# Mutating a minibinder against a bacterial YkgJ family protein

The binder covers a largely helical surface of a bacterial YkgJ family cysteine cluster protein, along with neighboring strands and loops. On this surface, aromatic and aliphatic side chains lie among charged ones.

Target sequence: MDTRNLKLDEMRAEIDRFYAAVDEHVRNLVRIHAKRLSCKKGCSACCIDGLTVFEVEAEHIRFHCSEELKHQKPHPLGKCAFLDDQGACRIYEHRPYVCRTQGLPLRWLDEDKEIEYRDICPLNENDDPIENLPENQCLTIGFFESWLAKIQLEFGNGFLKRLSLRELFDEIQKS

Starting binder, 73 residues: MSKKDKEMLEKLKKAAKNAPPDLREEVEETLEKFEGMTIEEMEAEIESMDEDKEIYHFFKIAFDFALEEIENQ

A model of the two together, with the target as the first chain:
């Protein structure tokens, strides 16, 4: 049994567990905010060119979306490489963390000052200001980010290296 | 209880301020259990948790980062 294959299998299990936890929290928040949210498959407002991901996330995409990377052209420069001609994400089910949480009401604390900050995509603002939401109706920033960073540190031998999503196409189509 | 043991607990309490609200009660209960424990005892308690549960990942992550900070002083 190859030790590298065991490490890859363990890493895949860890990132799968991470995404499952994120998706469960996101599903709960999407249900709560169904009236406010306009973000869904086909909405590309936040699909900017130049998005970067951790290596562990890139590997998740390589593993699950290899046919897309080998056989499809990246979207033209200016928007995310994984958009199709209709503005839908071609890897929607395997999106990196940042793409899974876009559009939700976000909250975070400045630990040293104990000040709460909130933000939301302007497209999802409405008559009910997010400042009035209970804490449990916002996605709390910090925990999932730290969890993902820990997975990456383990995968990357202590390094937090990131890649752009467009580089994934260049990498595979040039090999 | 050493100075480093108290420092670990204080760092975990600080991390808990940013816990997802859904975990908050369980996180607070665990922190009460940690009162008076050594770093080694806290580590053993965390490692005994079900790794399929978010509470395990919350404490494992917070503990590992805090330990690294304490050891790099």
């Amino acid at each position: 049994m190859d030790t590298r294959n065991l490490k890859l299998d363990e890493m895949r299990a860890e990132i799968d567990r991470f995404y499952a936890a994120v998706d469960e929290h996101v599903r709960n928040l999407v249900r709560i905010h169904a009236k406010r949210l306009s973000c869904k498959k086909g909405c590309s407002a936040c699909c900017i060119d130049g998005l970067t991901v951790f290596e562990v996330e890139a590997e998740h995409i390589r593993f699950h979306c290899s046919e897309e990377l080998k056989h499809q052209k990246p979207h033209p420069l200016g928007k995310c490489a994984f958009l199709d001609d209709q503005g839908a994400c071609r890897i929607y089910e395997h999106r990196p963390y940042v793409c899974r949480t876009q559009g939700l009401p976000l909250r975070w604390l400045d630990e040293d000052k104990e000040i709460e900050y909130r933000d939301i995509c302007p497209l999802n603002e409405n008559d009910d200001p997010i400042e009035n939401l209970p804490e449990n109706q916002c996605l709390t920033i910090g925990f999932f980010e730290s969890w993902l960073a820990k997975i990456q540190l383990e995968f990357g031998n202590g390094f937090l290296k990131r890649l752009s999503l467009r580089e994934l196409f260049d990498e595979i189509q040039k090999s | 209880m050493s100075k480093k043991d108290k420092e670990m607990l204080e760092k975990l309490k600080k991390a808990a301020k940013n816990a997802p609200p859904d975990l908050r009660e369980e996180v607070e209960e665990t922190l009460e259990k940690f009162e008076g424990m050594t770093i080694e005892e806290m580590e053993a308690e965390i490692e005994s948790m079900d790794e399929d549960k978010e509470i395990y990942h919350f404490f494992k992550i917070a503990f590992d980062f805090a330990l690294e900070e304490i050891e790099n002083q």

All structures and binding effects here come from computation, not experiment. Each candidate is made from and compared with the reference, the best design so far. Mutations are always in the binder.

## K17F + I61N + D64Q

Q: Binder K17 and D64 form salt bridges with target E114 and K150, and I61 rests against target S146, W147 and K150. If we introduce K17F + I61N + D64Q, should we expect improvement?

A: No, expect a steep decline. The candidate cannot be placed reliably on the target. Removing two charge pairs and making a nonpolar contact polar could each contribute.

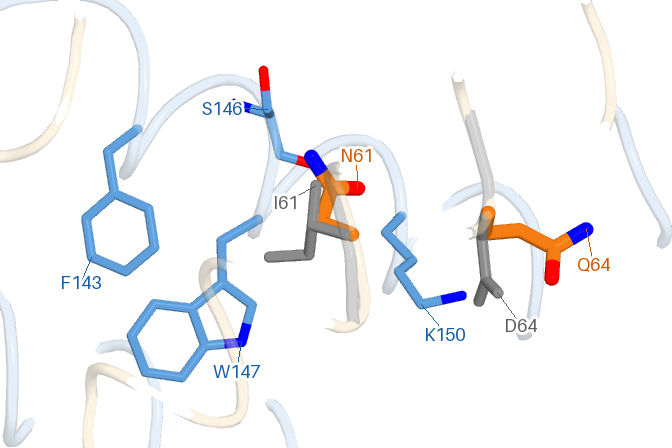
I61N and D64Q overlaid on the reference pose near target W147 and K150, with old side chains gray, new ones orange and target residues blue. Dashes in these pictures mark polar contacts in a single prediction; the discussion ignores those that don't recur across predictions.

## L23P + E54K + F58R

Q: Binder L23 and F58 touch target F143, while E54 hydrogen-bonds to target H25. Is L23P + E54K + F58R predicted to be a stronger binder?

A: No, far weaker, with no dependable pose. Proline may disturb helix 2, and arginine brings charge to an aromatic contact, but their effects cannot be separated from that of E54K.

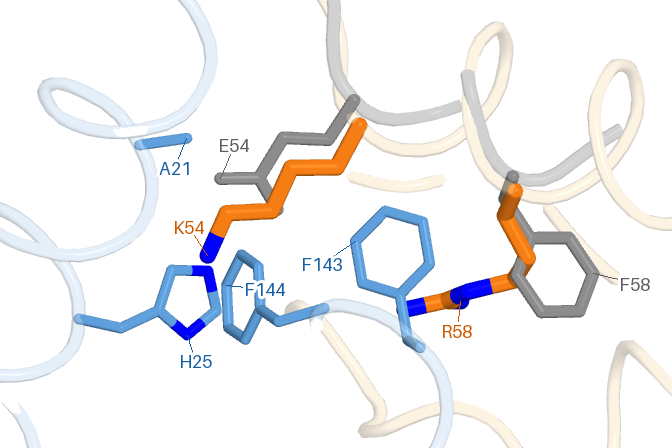
E54K and F58R overlaid on the reference pose near target H25, F143 and F144.

## R24M + F58L + I61K

Q: Binder R24 pairs with target E135 but lies near the like-charged R107. Binder F58 meets target F143, and I61 meets target S146, W147 and K150. Is binding predicted to be better with R24M + F58L + I61K?

A: No, much worse, and the binder's placement is uncertain. Lysine beside target K150 is one suspect, as are the missing salt bridge and aromatic ring.

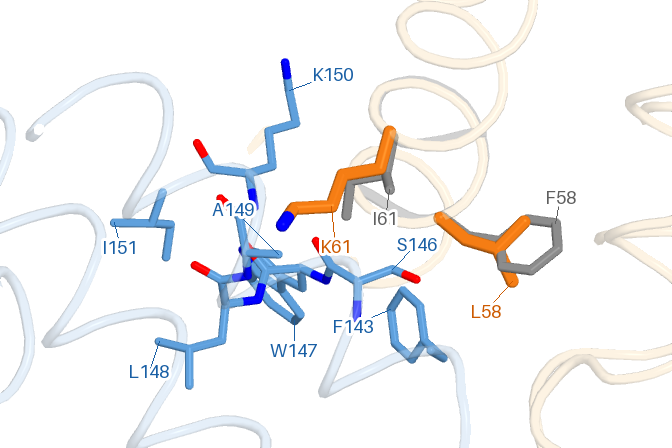
I61K and F58L overlaid on the reference pose near target F143, W147 and K150.

## I61V

Q: Binder I61, in helix 4, lies against target S146, W147 and K150. Does the modelled I61V variant hold on more tightly?

A: Seemingly yes. Valine touches the same three residues, so the contacts do not explain the gain. A smaller nonpolar side chain may simply fit more comfortably. I61V joins the reference.

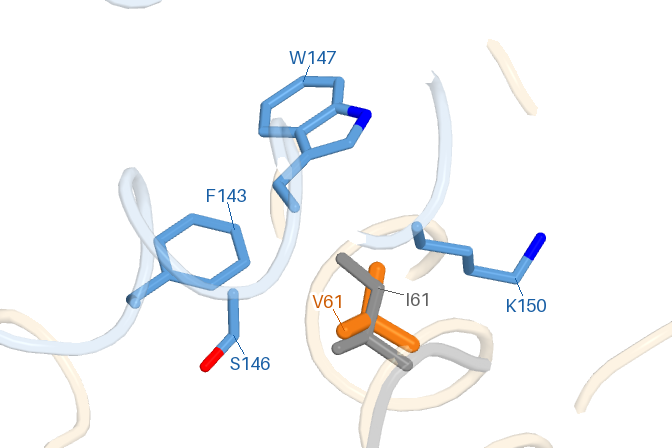
I61V beside target F143, S146, W147 and K150.

## P21R + K60R + D64S

Q: Binder P21 touches target E135 and N136, K60 grazes target K150, and D64 forms a salt bridge with that same lysine. Should we expect P21R + K60R + D64S to improve the binder?

A: No, expect a large decline, with no trustworthy pose. Serine cannot keep the salt bridge, and arginine at 21 might be repelled by target R107.

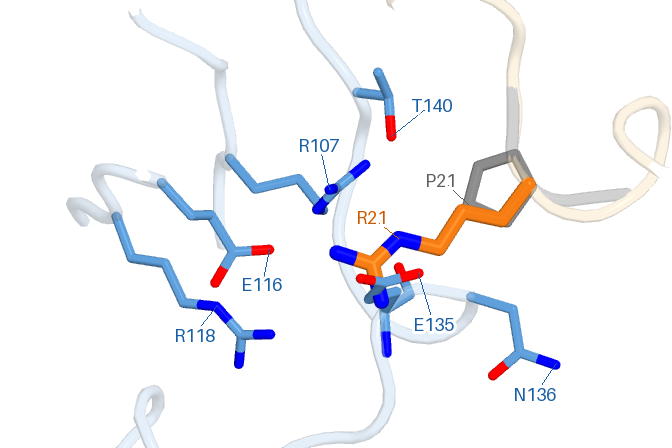
P21R overlaid on the reference pose near target R107, E135 and N136.

## N18H + P20D + P21R

Q: Binder N18 hydrogen-bonds to target E111, P20 leans on target F143, and P21 meets target E135 and N136. Is N18H + P20D + P21R a stronger binder in the prediction?

A: No, it is much weaker and finds no clear placement. Replacing both prolines may loosen the turn into helix 2, and aspartate is a poor partner for an aromatic ring.

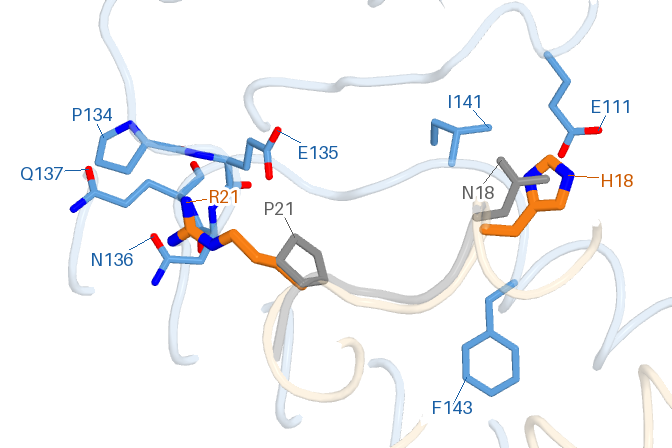
N18H and P21R overlaid on the reference pose near target E111, E135 and N136.

## P21I + H57R + F65V

Q: Binder P21 contacts target E135 and N136, H57 contacts target R17 and W147, and F65 covers target S146, K150 and L153. Is better binding expected with P21I + H57R + F65V?

A: No, far worse, and the pose is unreliable. Arginine may repel target R17, and valine offers less surface than phenylalanine, though neither is tested alone.

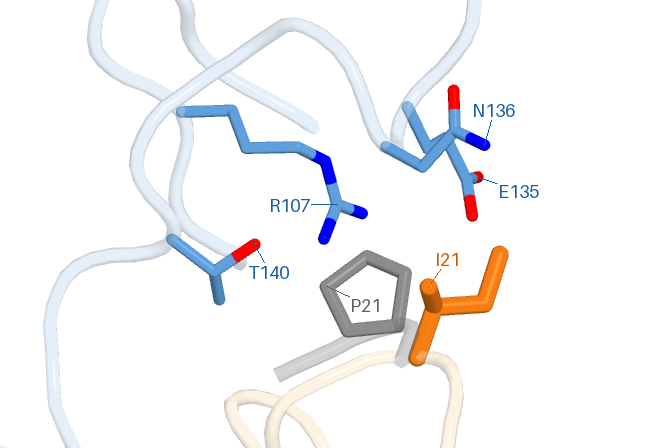
P21I near target R107, E135, N136 and T140.

## P21L + E54L + E68M

Q: Binder P21 touches target E135 and N136. Binder E54 hydrogen-bonds to target H25 and touches F143, while E68 has no lasting contact. Is P21L + E54L + E68M predicted to hold on more tightly?

A: Seemingly yes. L21 additionally reaches target R107, L54 gives up the hydrogen bond but nestles against target H25, F143 and F144, and M68 brushes target L153. Binder N18 trades its bond to target E111 for one to the L109 backbone and touches T140, while binder V61 gains target F143.

Broader nonpolar contact is a plausible cause, although no single mutation can be credited. All three join I61V in the reference.

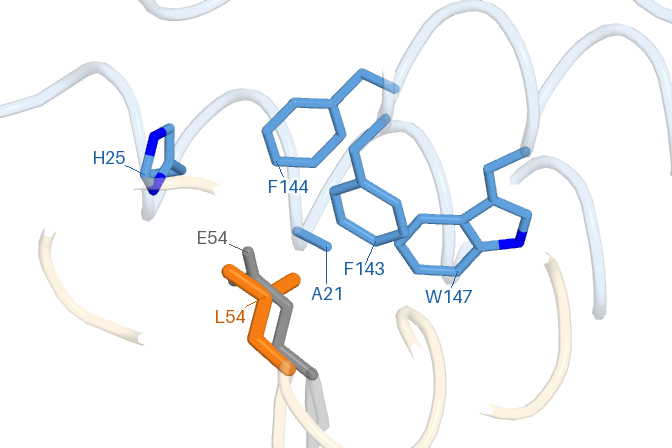
E54L beside target H25, F143 and F144.

## E10K + E47N + H57F

Q: Binder E10 and E47 make no stable target contact, and H57 sits against target R17 and W147. If we introduce E10K + E47N + H57F, should we expect improvement?

A: No, expect a sharp decline. F57 keeps both neighbors and adds target F143, which binder V61 loses. The larger ring may crowd the site, or the two distant mutations may matter through charge or folding.

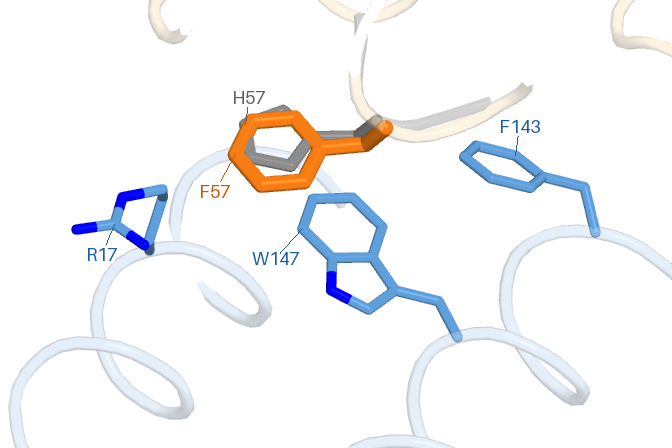
H57F beside target R17, F143 and W147.

## V61K

Q: Binder V61 is surrounded by target F143, S146, W147 and K150. Is V61K predicted to be a stronger binder?

A: No, far weaker. This mutation alone leaves the pose unresolved, probably because it forces a long, charged side chain between aromatic rings and beside another lysine.

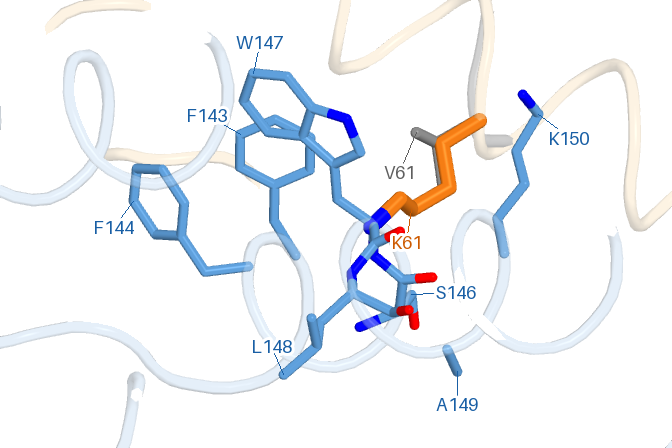
V61K overlaid on the reference pose near target F143, W147 and K150.

## H57Q

Q: Binder H57, in helix 4, touches target R17 and W147. Does H57Q give better computed binding?

A: No, about the same, so the reference stands. Glutamine keeps target W147 and exchanges R17 for F143, suggesting that a ring is not required here.

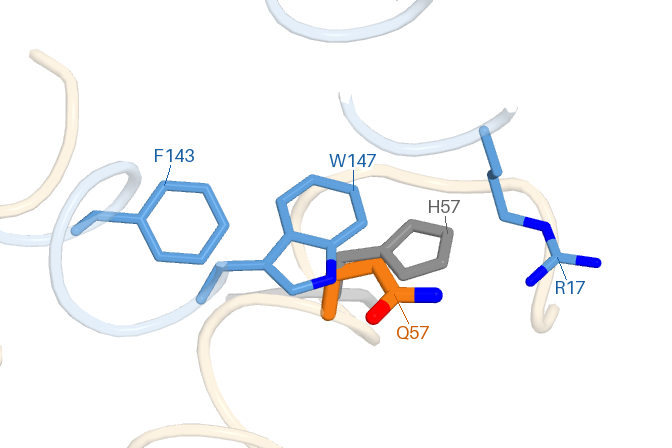
H57Q beside target R17, F143 and W147.

## E7Q

Q: Binder E7, in helix 1, has no persistent target contact. Does the modelled E7Q variant grip more tightly?

A: Seemingly not; its grip stays similar. Glutamine also stays clear of the target, which likely explains the lack of effect. The reference keeps E7.

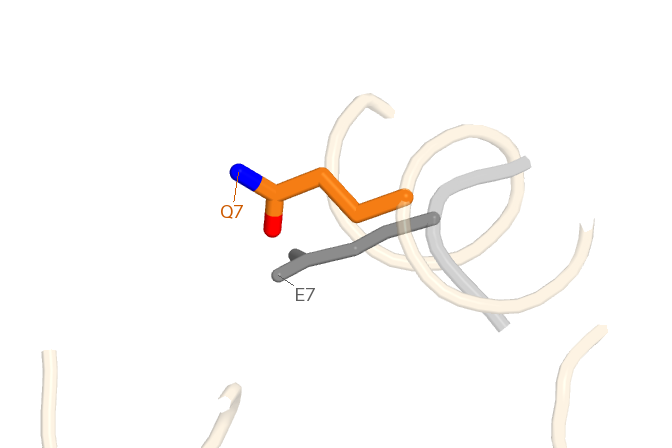
E7Q, with no target residue close enough to be drawn.

## K17L

Q: Binder K17 forms a salt bridge with target E114. Should we expect K17L to improve the binder?

A: No, expect no meaningful change. Leucine only skims target L109 and E111, so the salt bridge appears dispensable, perhaps because water competes for it. The reference keeps K17.

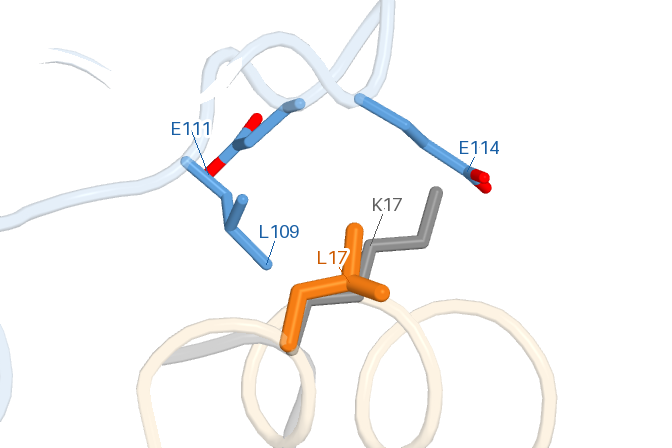
K17L near target L109, E111 and E114.

## K60R

Q: Binder K60 makes only glancing contact with target K150. Is K60R predicted to be a stronger binder?

A: No, it binds about as well and is not adopted. Arginine keeps the charge and the marginal contact. The earlier P21R + K60R + D64S decline therefore more likely involves its other mutations.

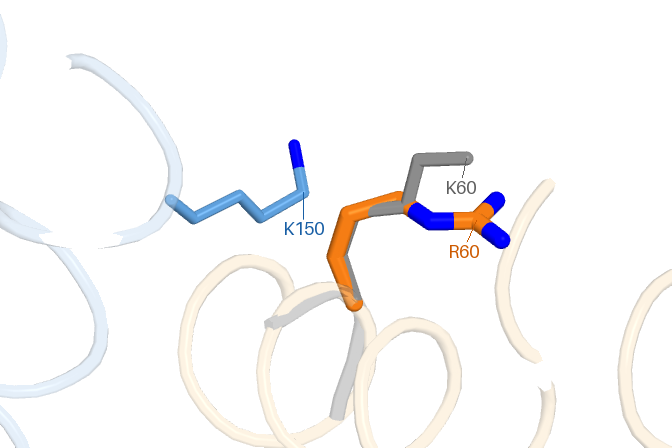
K60R near target K150.

## K17L + E51K + H57F

Q: Binder K17 pairs with target E114, E51 lightly touches target R17, and H57 meets target R17 and W147. Is binding predicted to be better with K17L + E51K + H57F?

A: No, much worse, with no credible pose. Since K17L alone changes little, suspicion falls on the new positive charge near target R17 and on H57F, now present in two large declines.

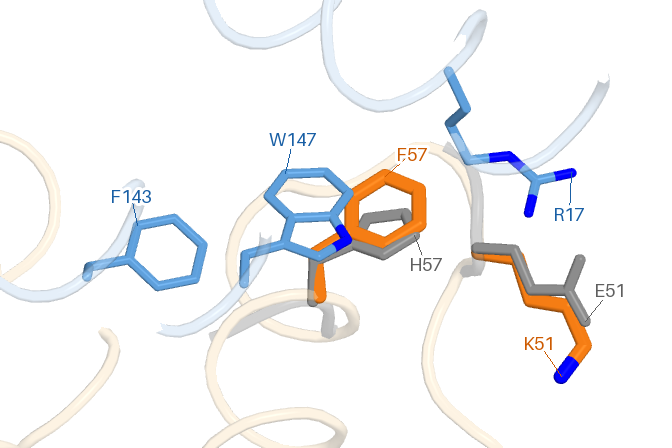
H57F and E51K overlaid on the reference pose near target R17, F143 and W147.

## A19L + L21P + F65E

Q: Binder A19 grazes target T140, L21 touches target R107, E135 and N136, and F65 spans target S146, A149, K150 and L153. Is A19L + L21P + F65E expected to hold on more tightly?

A: Seemingly not; its grip loosens greatly. L19 only brushes target R107 and T140, P21 no longer reaches R107, and E65 retains just a faint contact with target S146. Elsewhere, binder K17 loses its salt bridge and E51 gains one with target R17, while N18 and V61 lose target T140 and F143, respectively. Earlier references tolerate P21, so losing the broad F65 contact is a plausible, though unisolated, cause.

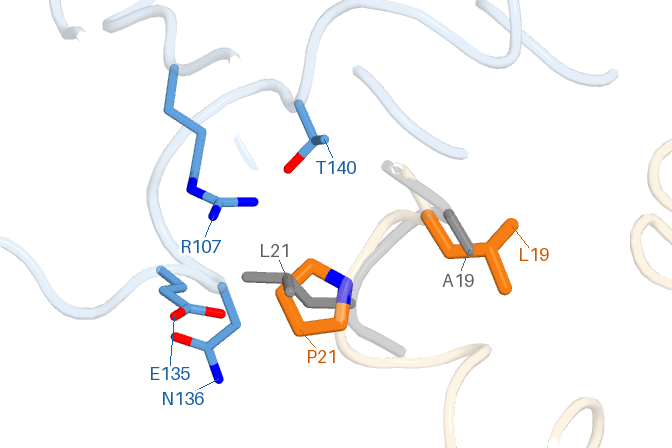
L21P and A19L near target R107, E135, N136 and T140.

## What this target wants

The best design carries P21L + E54L + I61V + E68M. It is predicted to bind far better than the start, and its modelled interface is confident.

Final binder: MSKKDKEMLEKLKKAAKNAPLDLREEVEETLEKFEGMTIEEMEAEIESMDEDKLIYHFFKVAFDFALMEIENQ

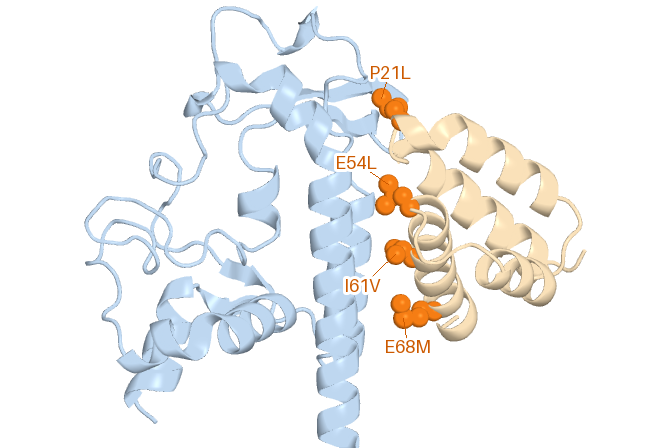
The final complex, with the target pale blue, the binder pale orange and side chains that differ from the start as orange spheres.

The predictions favor a mostly nonpolar face on binder helix 4, set against target F143, F144, W147 and L153. The clearest evidence is at binder position 61, where valine beats isoleucine and lysine is very costly. The favored face also has leucine at 54, phenylalanine at 58 and 65, and histidine or glutamine at 57, although the evidence for 54, 58 and 65 comes only from combined mutations.

Beside this face, the best design sets binder P20 against target H25 and F143, L21 against target R107, E135 and N136, and N18 against the backbone of target L109. Binder K14, R24 and D64 form salt bridges with target E111, E135 and K150, respectively, none tested in isolation. Binder positions 7, 17 and 60 tolerate the single mutations tried.

Above all, the predictions argue against burying a lysine at 61. More tentatively, they disfavor charge at binder positions 20, 21, 58 and 65, phenylalanine at 57, and added positive charge near target R17.